The target is Protein ElaA.

Target sequence: MSSSSSHSLSLRWQCLRFEQLSTTQLYALLRLRSDVFVVEQQCAYPELDGKDVLPGVLHLLGSTDDAALAAYLRVLPPGVSYSEPSIGRVVIAAAQRGHGFAHALLREGLRVMQQHWPASAVQLGAQSHLQAFYAAHGFTPSSAVYLEDGIPHIDMLRRADAATQEPA

Starting minibinder, the first template: SDEEAEKLAKEFEEYVDELEEKYKDYGIGWLYALSEEDKEKAFELVKKLINLKEPEELKKYMSNYIYGVFMALLHLYRKKNQ

Computed backbone of the complex, before any changes:
């Protein structure tokens, strides 16, 4: 594939436990998270929060045809951050934006979670400016707005029956 | 004034709606992918709003969603000016 076009909606997905990540994959995902959450968003905080290595945590990697990491999210099992299984660290590489990859990433993450916890809702904490993005995937607010590092956040929940046309 | 803040907050909301449509395929990274022109306009509106009211007071003129966008842009604006 010689095209540098980024309008492709097809990424190669890998969903891996921590011990299944190669050192190269681990470095790539941590660099992506750091580059976006710490550097781009100008937010100094301990982005490596100790959860990446916990049992049952899943790392979802979306790669281009040339193996560049384009998309990532982290899945936490029930009881780690919420009683429900949850998603966090949702990120698209800056160079790969504008091609629908964020929507594809979240769809794949929800598919993975359905496979692991088919009867469960899915929880996350979102920066408030991302509410419309998550709402497009069936999430609705489940908490009041709160501040984290001066930025409004809200918890959002996707009910287990959201894909079956339940009114939101 | 409260009337001025409400008017500017509506102007800001309309601009956010415009940006969301323009950047709809960017998803979670859209605020950080704004062109320099779009970013400058966003910052101008943010600056006008904070000149009228403290950020916390502006919440009552905005939906939770729009306030979230405002506060994220305010964060970036403040970092640019430090």
């Amino acid at each position: 594939m010689s095209s540098s076009s980024s309008h492709s909606l097809s990424l190669r997905w890998q969903c891996l436990r921590f011990e299944q990540l190669s050192t190269t994959q681990l470095y790539a995902l941590l660099r992506l998270r750091s580059d976006v959450f710490v550097v781009e968003q100008q937010c100094a905080y301990p982005e490596l929060d100790g959860k990446d290595v916990l049992p049952g945590v899943l790392h979802l990697l979306g790669s281009t045809d040339d193996a560049a990491l384009a998309a990532y999210l982290r899945v936490l099992p029930p009881g780690v951050s919420y009683s429900e299984p949850s998603i966090g660290r949702v990120v698209i590489a800056a160079a790969q934006r504008g091609h629908g990859f964020a929507h594809a990433l979240l769809r794949e993450g929800l598919r993975v979670m359905q496979q692991h916890w088919p009867a469960s809702a899915v929880q996350l904490g979102a920066q408030s400016h991302l509410q419309a993005f998550y709402a497009a995937h069936g999430f609705t607010p489940s908490s009041a707005v709160y501040l984290e590092d001066g930025i409004p956040h809200i918890d959002m929940l996707r009910r287990a029956d959201a894909a079956t046309q339940e009114p939101a | 004034s409260d009337e001025e803040a409400e008017k500017l907050a509506k102007e800001f909301e309309e601009y956010v709606d415009e940006l969301e449509e323009k950047y709809k395929d960017y998803g979670i990274g859209w605020l950080y992918a704004l062109s320099e022109e779009d970013k400058e306009k966003a910052f101008e509106l943010v600056k006008k709003l904070i000149n009228l009211k403290e950020p916390e007071e502006l919440k009552k003129y905005m939906s939770n969603y729009i306030y979230g966008v405002f506060m994220a842009l305010l964060h970036l604006y403040r970092k640019k000016n430090q």

All structures and binding effects here are computed by a model, not measured.

## Mutant 1

Binder N64, in helix 4, rests against target V145. What happens when N64G removes its side chain?

Prediction: The modelled interaction is about as strong as before, and the template stays. G64 loses the V145 contact and only grazes target Q131, which suggests that the asparagine contributes little.

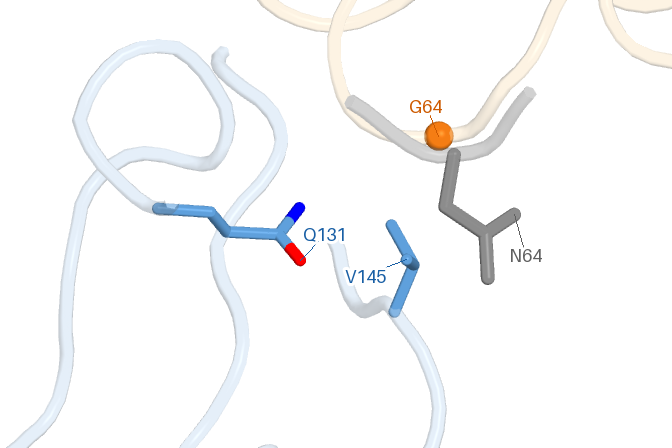
N64G near target Q131 and V145, with the old side chain gray, the new one orange and target residues blue. In every panel, a dashed line is a polar contact in that particular model; the text counts only contacts that most of the models share.

## Mutant 2

Binder D25, in helix 1, touches target G98 and shares a backbone hydrogen bond with target G100. Binder loop residue L31 meets target H129. How does D25T with L31Q fare?

Prediction: This mutant is expected to be a weaker binder and is dropped. The model cannot place it reliably. Branched threonine might disturb the backbone contact, or glutamine might be too polar to replace leucine.

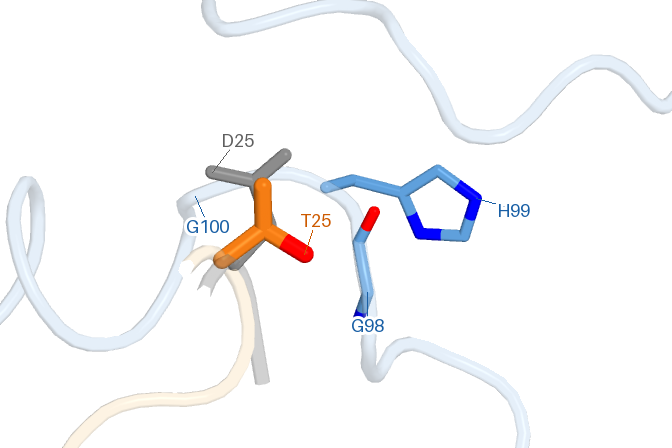
D25T laid onto the template's pose, beside target G98, H99 and G100.

## Mutant 3

Binder loop residue I28 nestles among target V90, V91, I92, A102, L130 and F133, while binder V69, in helix 4, touches target H129. What do I28L and V69R do together?

Prediction: The pair comes out behind in the prediction, so the template stands. Its position on the target is uncertain. Leucine may fit the hydrophobic pocket less well, or the long, charged arginine may crowd H129.

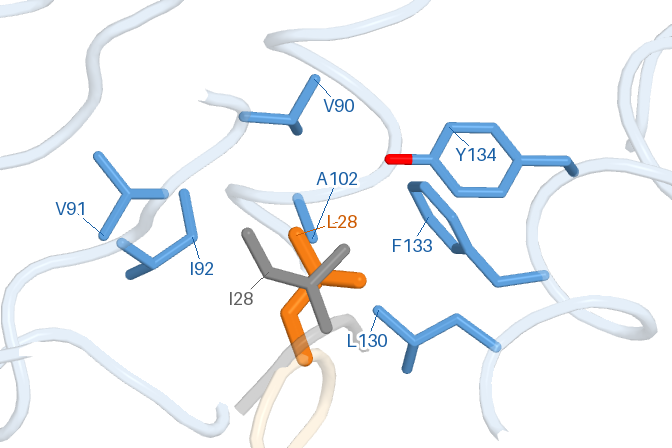
I28L among target V90, V91, I92, A102, L130 and F133.

## Mutant 4

Binder D25 lies along target G98 and G100, and binder V69 against target H129. What follows from D25S with V69K?

Prediction: The modelled interaction gets weaker, and neither mutation is kept. No dependable contacts emerge. Both positions have appeared in earlier losing pairs, but the cost of removing aspartate cannot be separated from that of adding lysine.

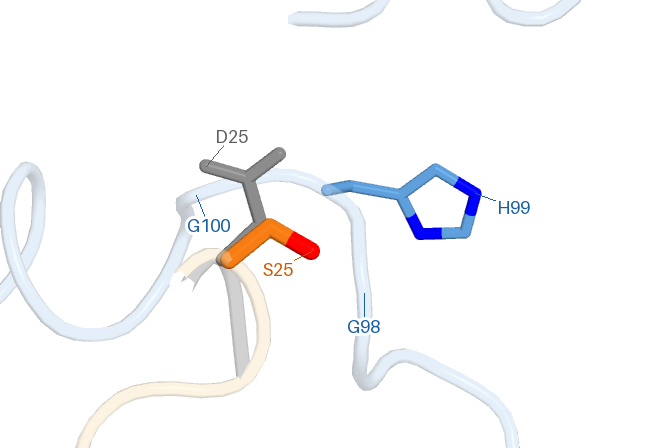
D25S beside target G98, H99 and G100.

## Mutant 5

Binder loop residue G27 brushes target A102 and F133. In helix 4, binder Y65 lies against target H129, Q131 and A132. How does G27F with Y65F compare?

Prediction: By the model, this mutant is less likely to bind, and it is set aside. Its placement is unresolved. A rigid ring at 27 could crowd the loop, or the tyrosine hydroxyl at 65 could be missed.

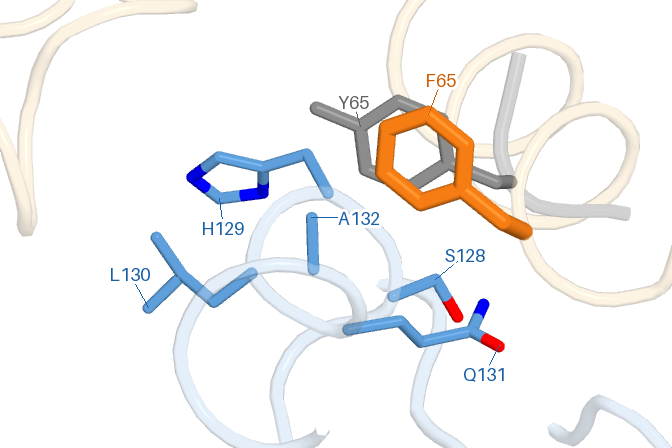
Y65F near target H129, Q131 and A132.

## Mutant 6

Binder L31 and Y65 both touch target H129, and Y65 also reaches target Q131 and A132. What is the effect of L31F with Y65M?

Prediction: Predicted binding is essentially level, and the template stays. F31 keeps H129, while M65 keeps only Q131 and A132. Binder W30 gains contact with H129 as binder A72 loses it, and binder H75 loses its hydrogen bonds to the backbone of target Q41 and Q42. The gains and losses may cancel.

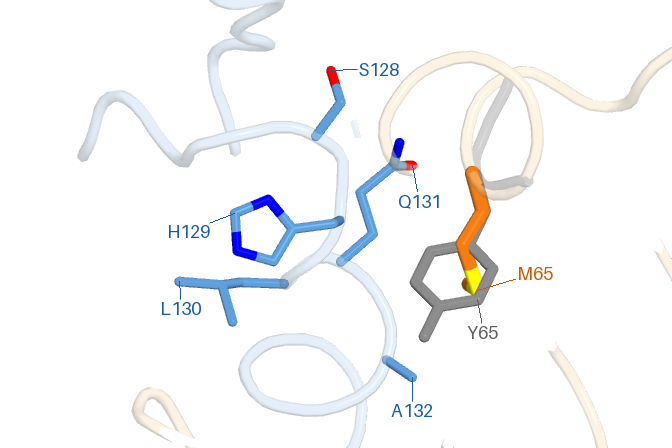
Y65M near target H129, Q131 and A132.

## Mutant 7

Binder loop residue Y32 leans on target E40 and Q41. Does Y32L make a difference?

Prediction: The model sees little change in binding, so Y32 is retained. Leucine reaches the same target residues, though binder Y65 loses target A132. A sizeable nonpolar side chain seems able to stand in for the ring and its hydroxyl.

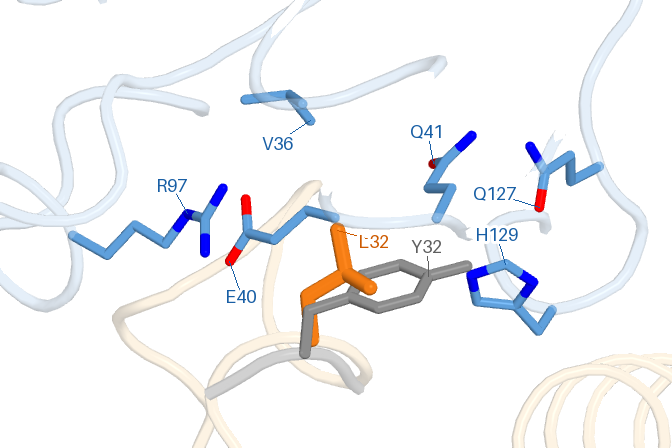
Y32L with surrounding target residues, including E40 and Q41.

## Mutant 8

Binder L31 sits against target H129. What does L31G alone do?

Prediction: The result is a poorer predicted binder, and L31 stays. The model finds no convincing bound arrangement. Glycine probably gives up the packing against H129 and may also loosen the loop.

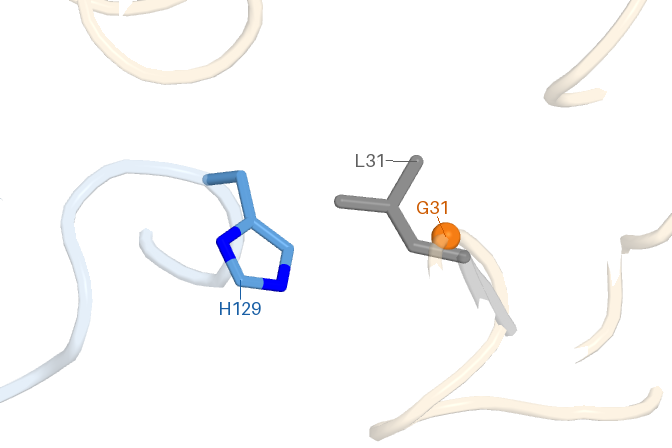
L31G beside target H129.

## Mutant 9

Binder L76, in helix 4, lightly touches target E40, Q41 and Q42. How does the model respond to L76E?

Prediction: Binding is expected to weaken, and the mutation is dropped. With no reliable structure for the complex, the reason is tentative, but a new negative charge near E40 could be repelled.

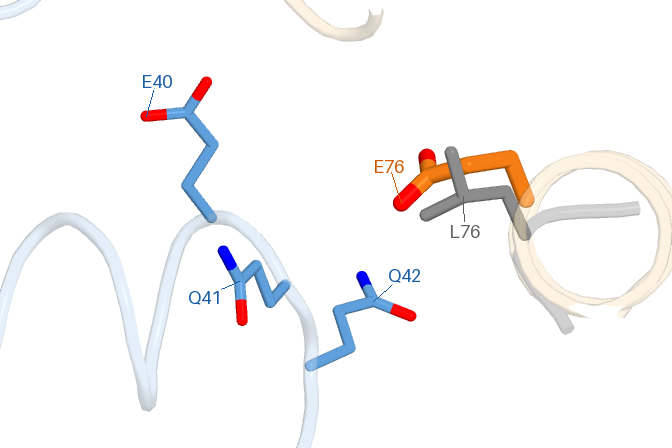
L76E near target E40, Q41 and Q42.

## Mutant 10

Binder G27 makes only glancing contact with target A102 and F133. What happens with G27E?

Prediction: The modelled interaction gets stronger, and this mutant becomes the template. E27 lies against target G100, A102 and H103 and hydrogen bonds to the A102 backbone. Its carboxylate plausibly suits the exposed backbone NH groups at the start of this target helix. Elsewhere, binder L76 settles against target Q42, while binder Y26, I28 and Y65 lose target G98, V91 and A132, respectively.

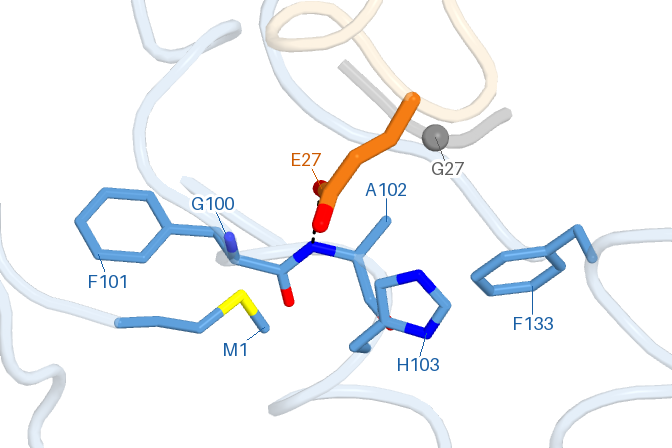
G27E near target G100, F101, A102 and H103.

## Mutant 11

Binder E27 now touches target G100, A102 and H103, with a hydrogen bond to the A102 backbone. What does reversing its charge with E27R do?

Prediction: This mutant comes out far behind in the prediction, so E27 remains. It has no trustworthy placement. Arginine cannot accept a hydrogen bond as glutamate does, and its charge probably suits the positive end of a helix poorly.

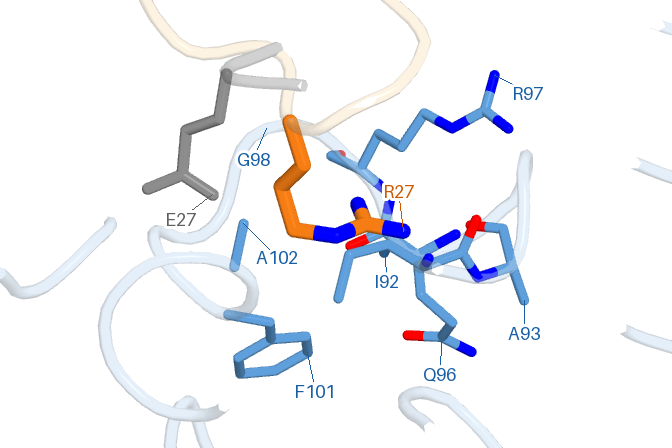
E27R laid onto the template's pose, near target I92, R97, G98, F101 and A102.

## Mutant 12

In the template, binder N64 touches target V145 and binder Y65 touches target H129. How does N64T with Y65D fare?

Prediction: It is expected to be a much stronger binder, and both mutations join G27E in the template. T64 keeps V145 and hydrogen bonds to target Q131, while D65 only skims target S128, H129 and Q131. Binder I28, Y67 and H75 gain contacts with target V91, P152 and C43, respectively. The new bond and a smaller residue at 65 may seat helix 4 better, but neither mutation can be credited alone.

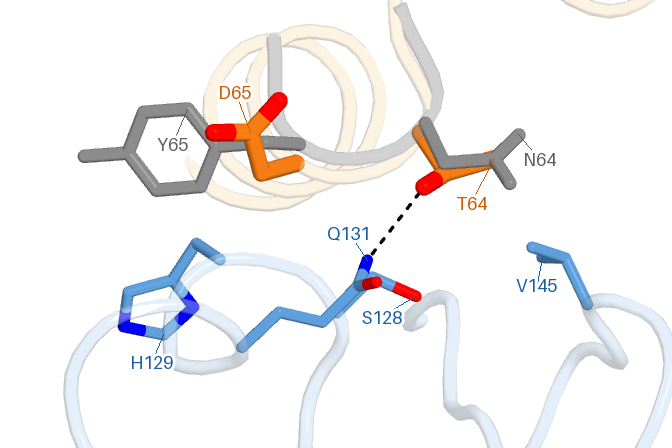
N64T and Y65D near target S128, H129, Q131 and V145.

## Mutant 13

Binder D65 skims target S128, H129 and Q131, and binder V69 rests on H129. What comes of D65S with V69N?

Prediction: The modelled interaction gets much weaker, and the template is unchanged. Both new residues keep the old contacts, and binder T64 even adds a backbone hydrogen bond with target S128, so contacts do not explain the drop. Losing the charge at 65 or the nonpolar surface at 69 may matter.

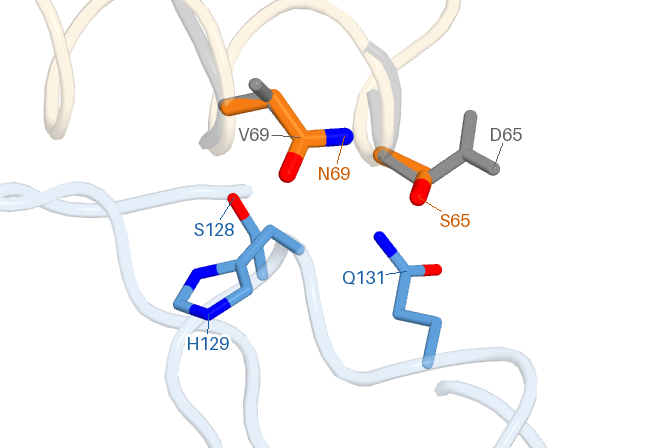
D65S and V69N near target S128, H129 and Q131.

## Mutant 14

Binder L31 still meets target H129. What does L31F do by itself on this template?

Prediction: It makes a far poorer predicted binder and is not kept. F31 still touches H129, but binder Y67 and H75 lose target P152 and C43, so the larger ring may shift helix 4. L31F is tolerated alongside Y65M in mutant 6, which suggests that its effect depends on its neighbours.

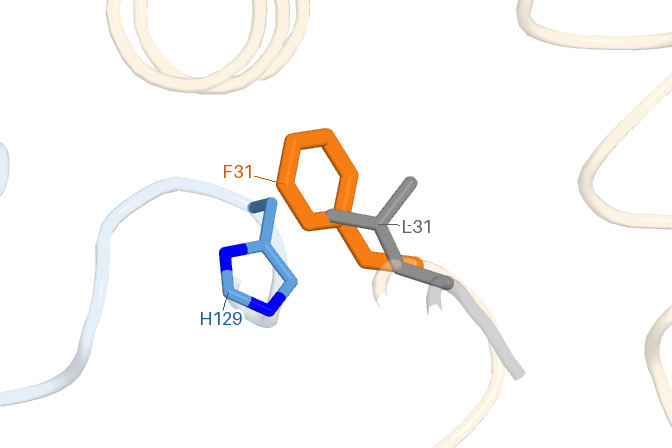
L31F beside target H129.

## Mutant 15

Binder loop residue G29 is just within reach of target R97. What is the effect of G29D?

Prediction: The two designs come out about even in the prediction, and G29 stays. D29 forms a salt bridge with R97 but also sits near the like charge of target E40. Binder E27 gains a hydrogen bond to the target H103 backbone, while binder D25 and I28 lose target G98 and V91. These costs may offset the salt bridge.

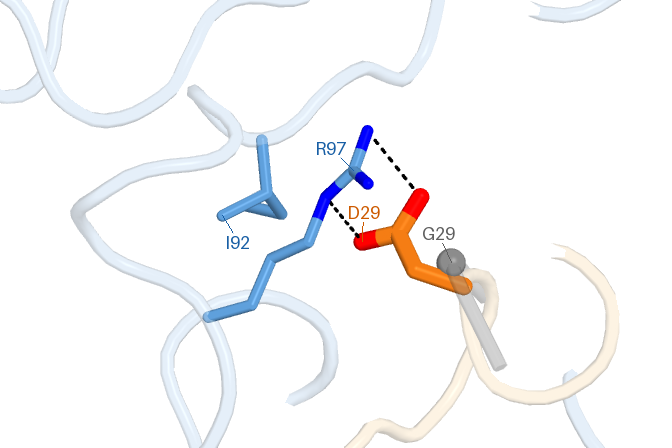
G29D near target I92 and R97.

## Mutant 16

Binder Y32 spans target E40 and Q41. How does Y32N compare?

Prediction: By the model, the mutant is much less likely to bind, so Y32 remains. N32 reaches only E40, and binder H75 and L76 lose target C43 and Q42. Since leucine is tolerated on the first template, asparagine is probably too polar or too small.

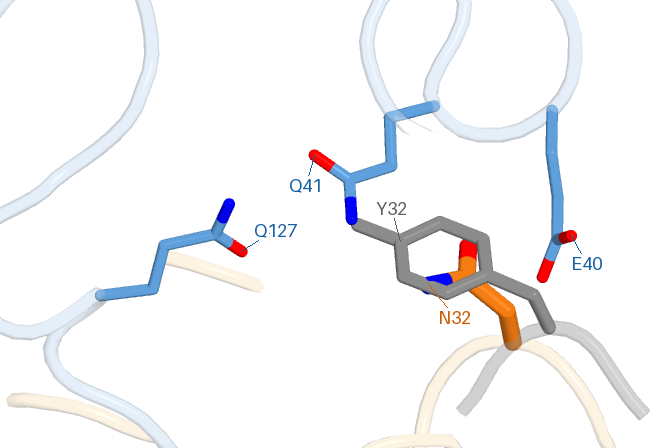
Y32N near target E40, Q41 and Q127.

## Mutant 17

Binder A72, in helix 4, now grazes target I151. What happens when A72S adds a hydroxyl?

Prediction: Much weaker binding is expected, and alanine is retained. S72 brushes target H129 and P152, while binder Y67, H75 and L76 lose target P152, C43 and Q42, respectively. A polar group here may keep the helix from lying close to the target.

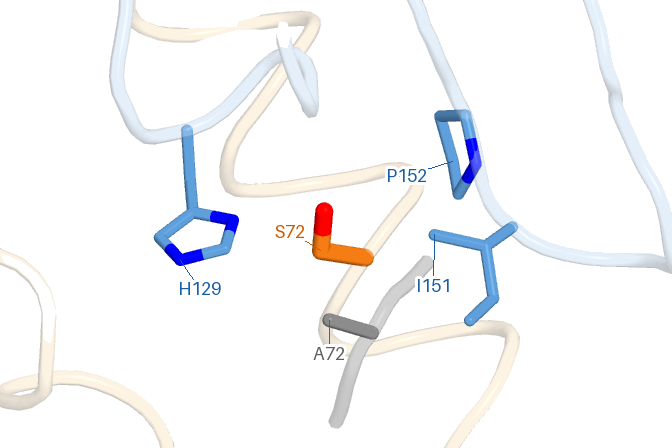
A72S near target H129, I151 and P152.

## Mutant 18

In helix 4, binder Y67 rests on target P152 and binder K79 on target Q42. What do Y67H and K79I do together?

Prediction: The pair falls behind in the prediction and is dropped. I79 keeps Q42, but H67 has no lasting contact with the target. Lost packing between tyrosine and proline is a plausible cause, though K79I may contribute.

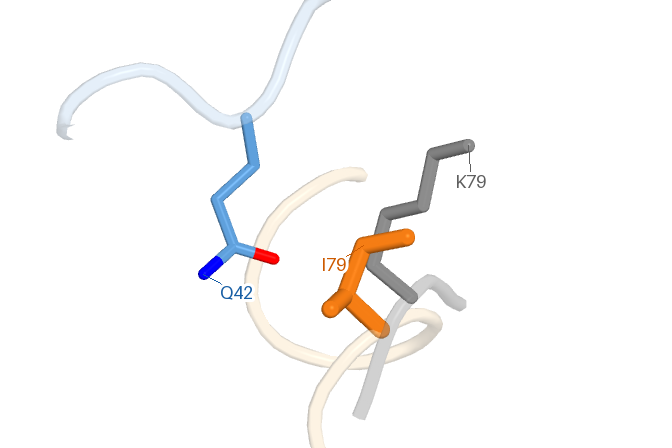
K79I beside target Q42.

## What ElaA wants from a binder

The best predicted binder is mutant 12, which carries G27E, N64T and Y65D. It comes out far ahead of the start, with a confidently modelled interface.

Final sequence: SDEEAEKLAKEFEEYVDELEEKYKDYEIGWLYALSEEDKEKAFELVKKLINLKEPEELKKYMSTDIYGVFMALLHLYRKKNQ

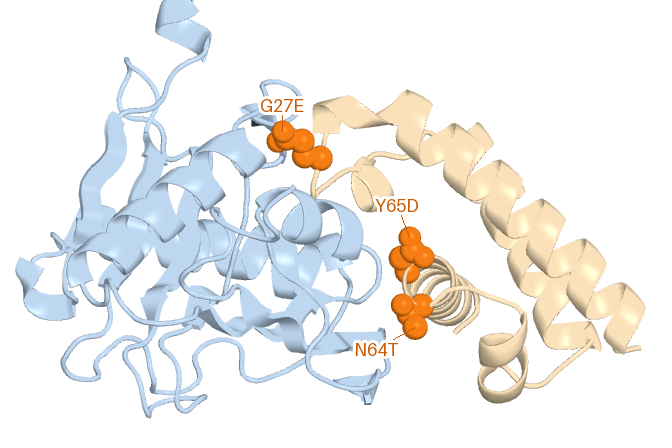
The final complex, with the target pale blue, the binder pale orange and the side chains changed from the start as orange spheres.

The predictions favor a binder that grips with both a loop and helix 4. In the binder loop, hydrophobic I28 fills the pocket around target I92 and F133, and acidic E27 hydrogen bonds to the backbone of target F101 and A102. Leucine suits binder position 31, and tyrosine or leucine suits 32. Nearby, binder D25 and Y26 hold target G98 and R97.

In helix 4, the predictions favor the T64 and D65 pair near target Q131, a small nonpolar A72 and, less certainly, aromatic Y67 and nonpolar V69. Binder M71, H75, L76 and K79 extend the contact across target P152, I151, C43 and Q42.

On the binder, the predictions argue against arginine at 27, glycine at 31, asparagine at 32, serine at 72 and glutamate at 76, as well as phenylalanine at 31 in the final design.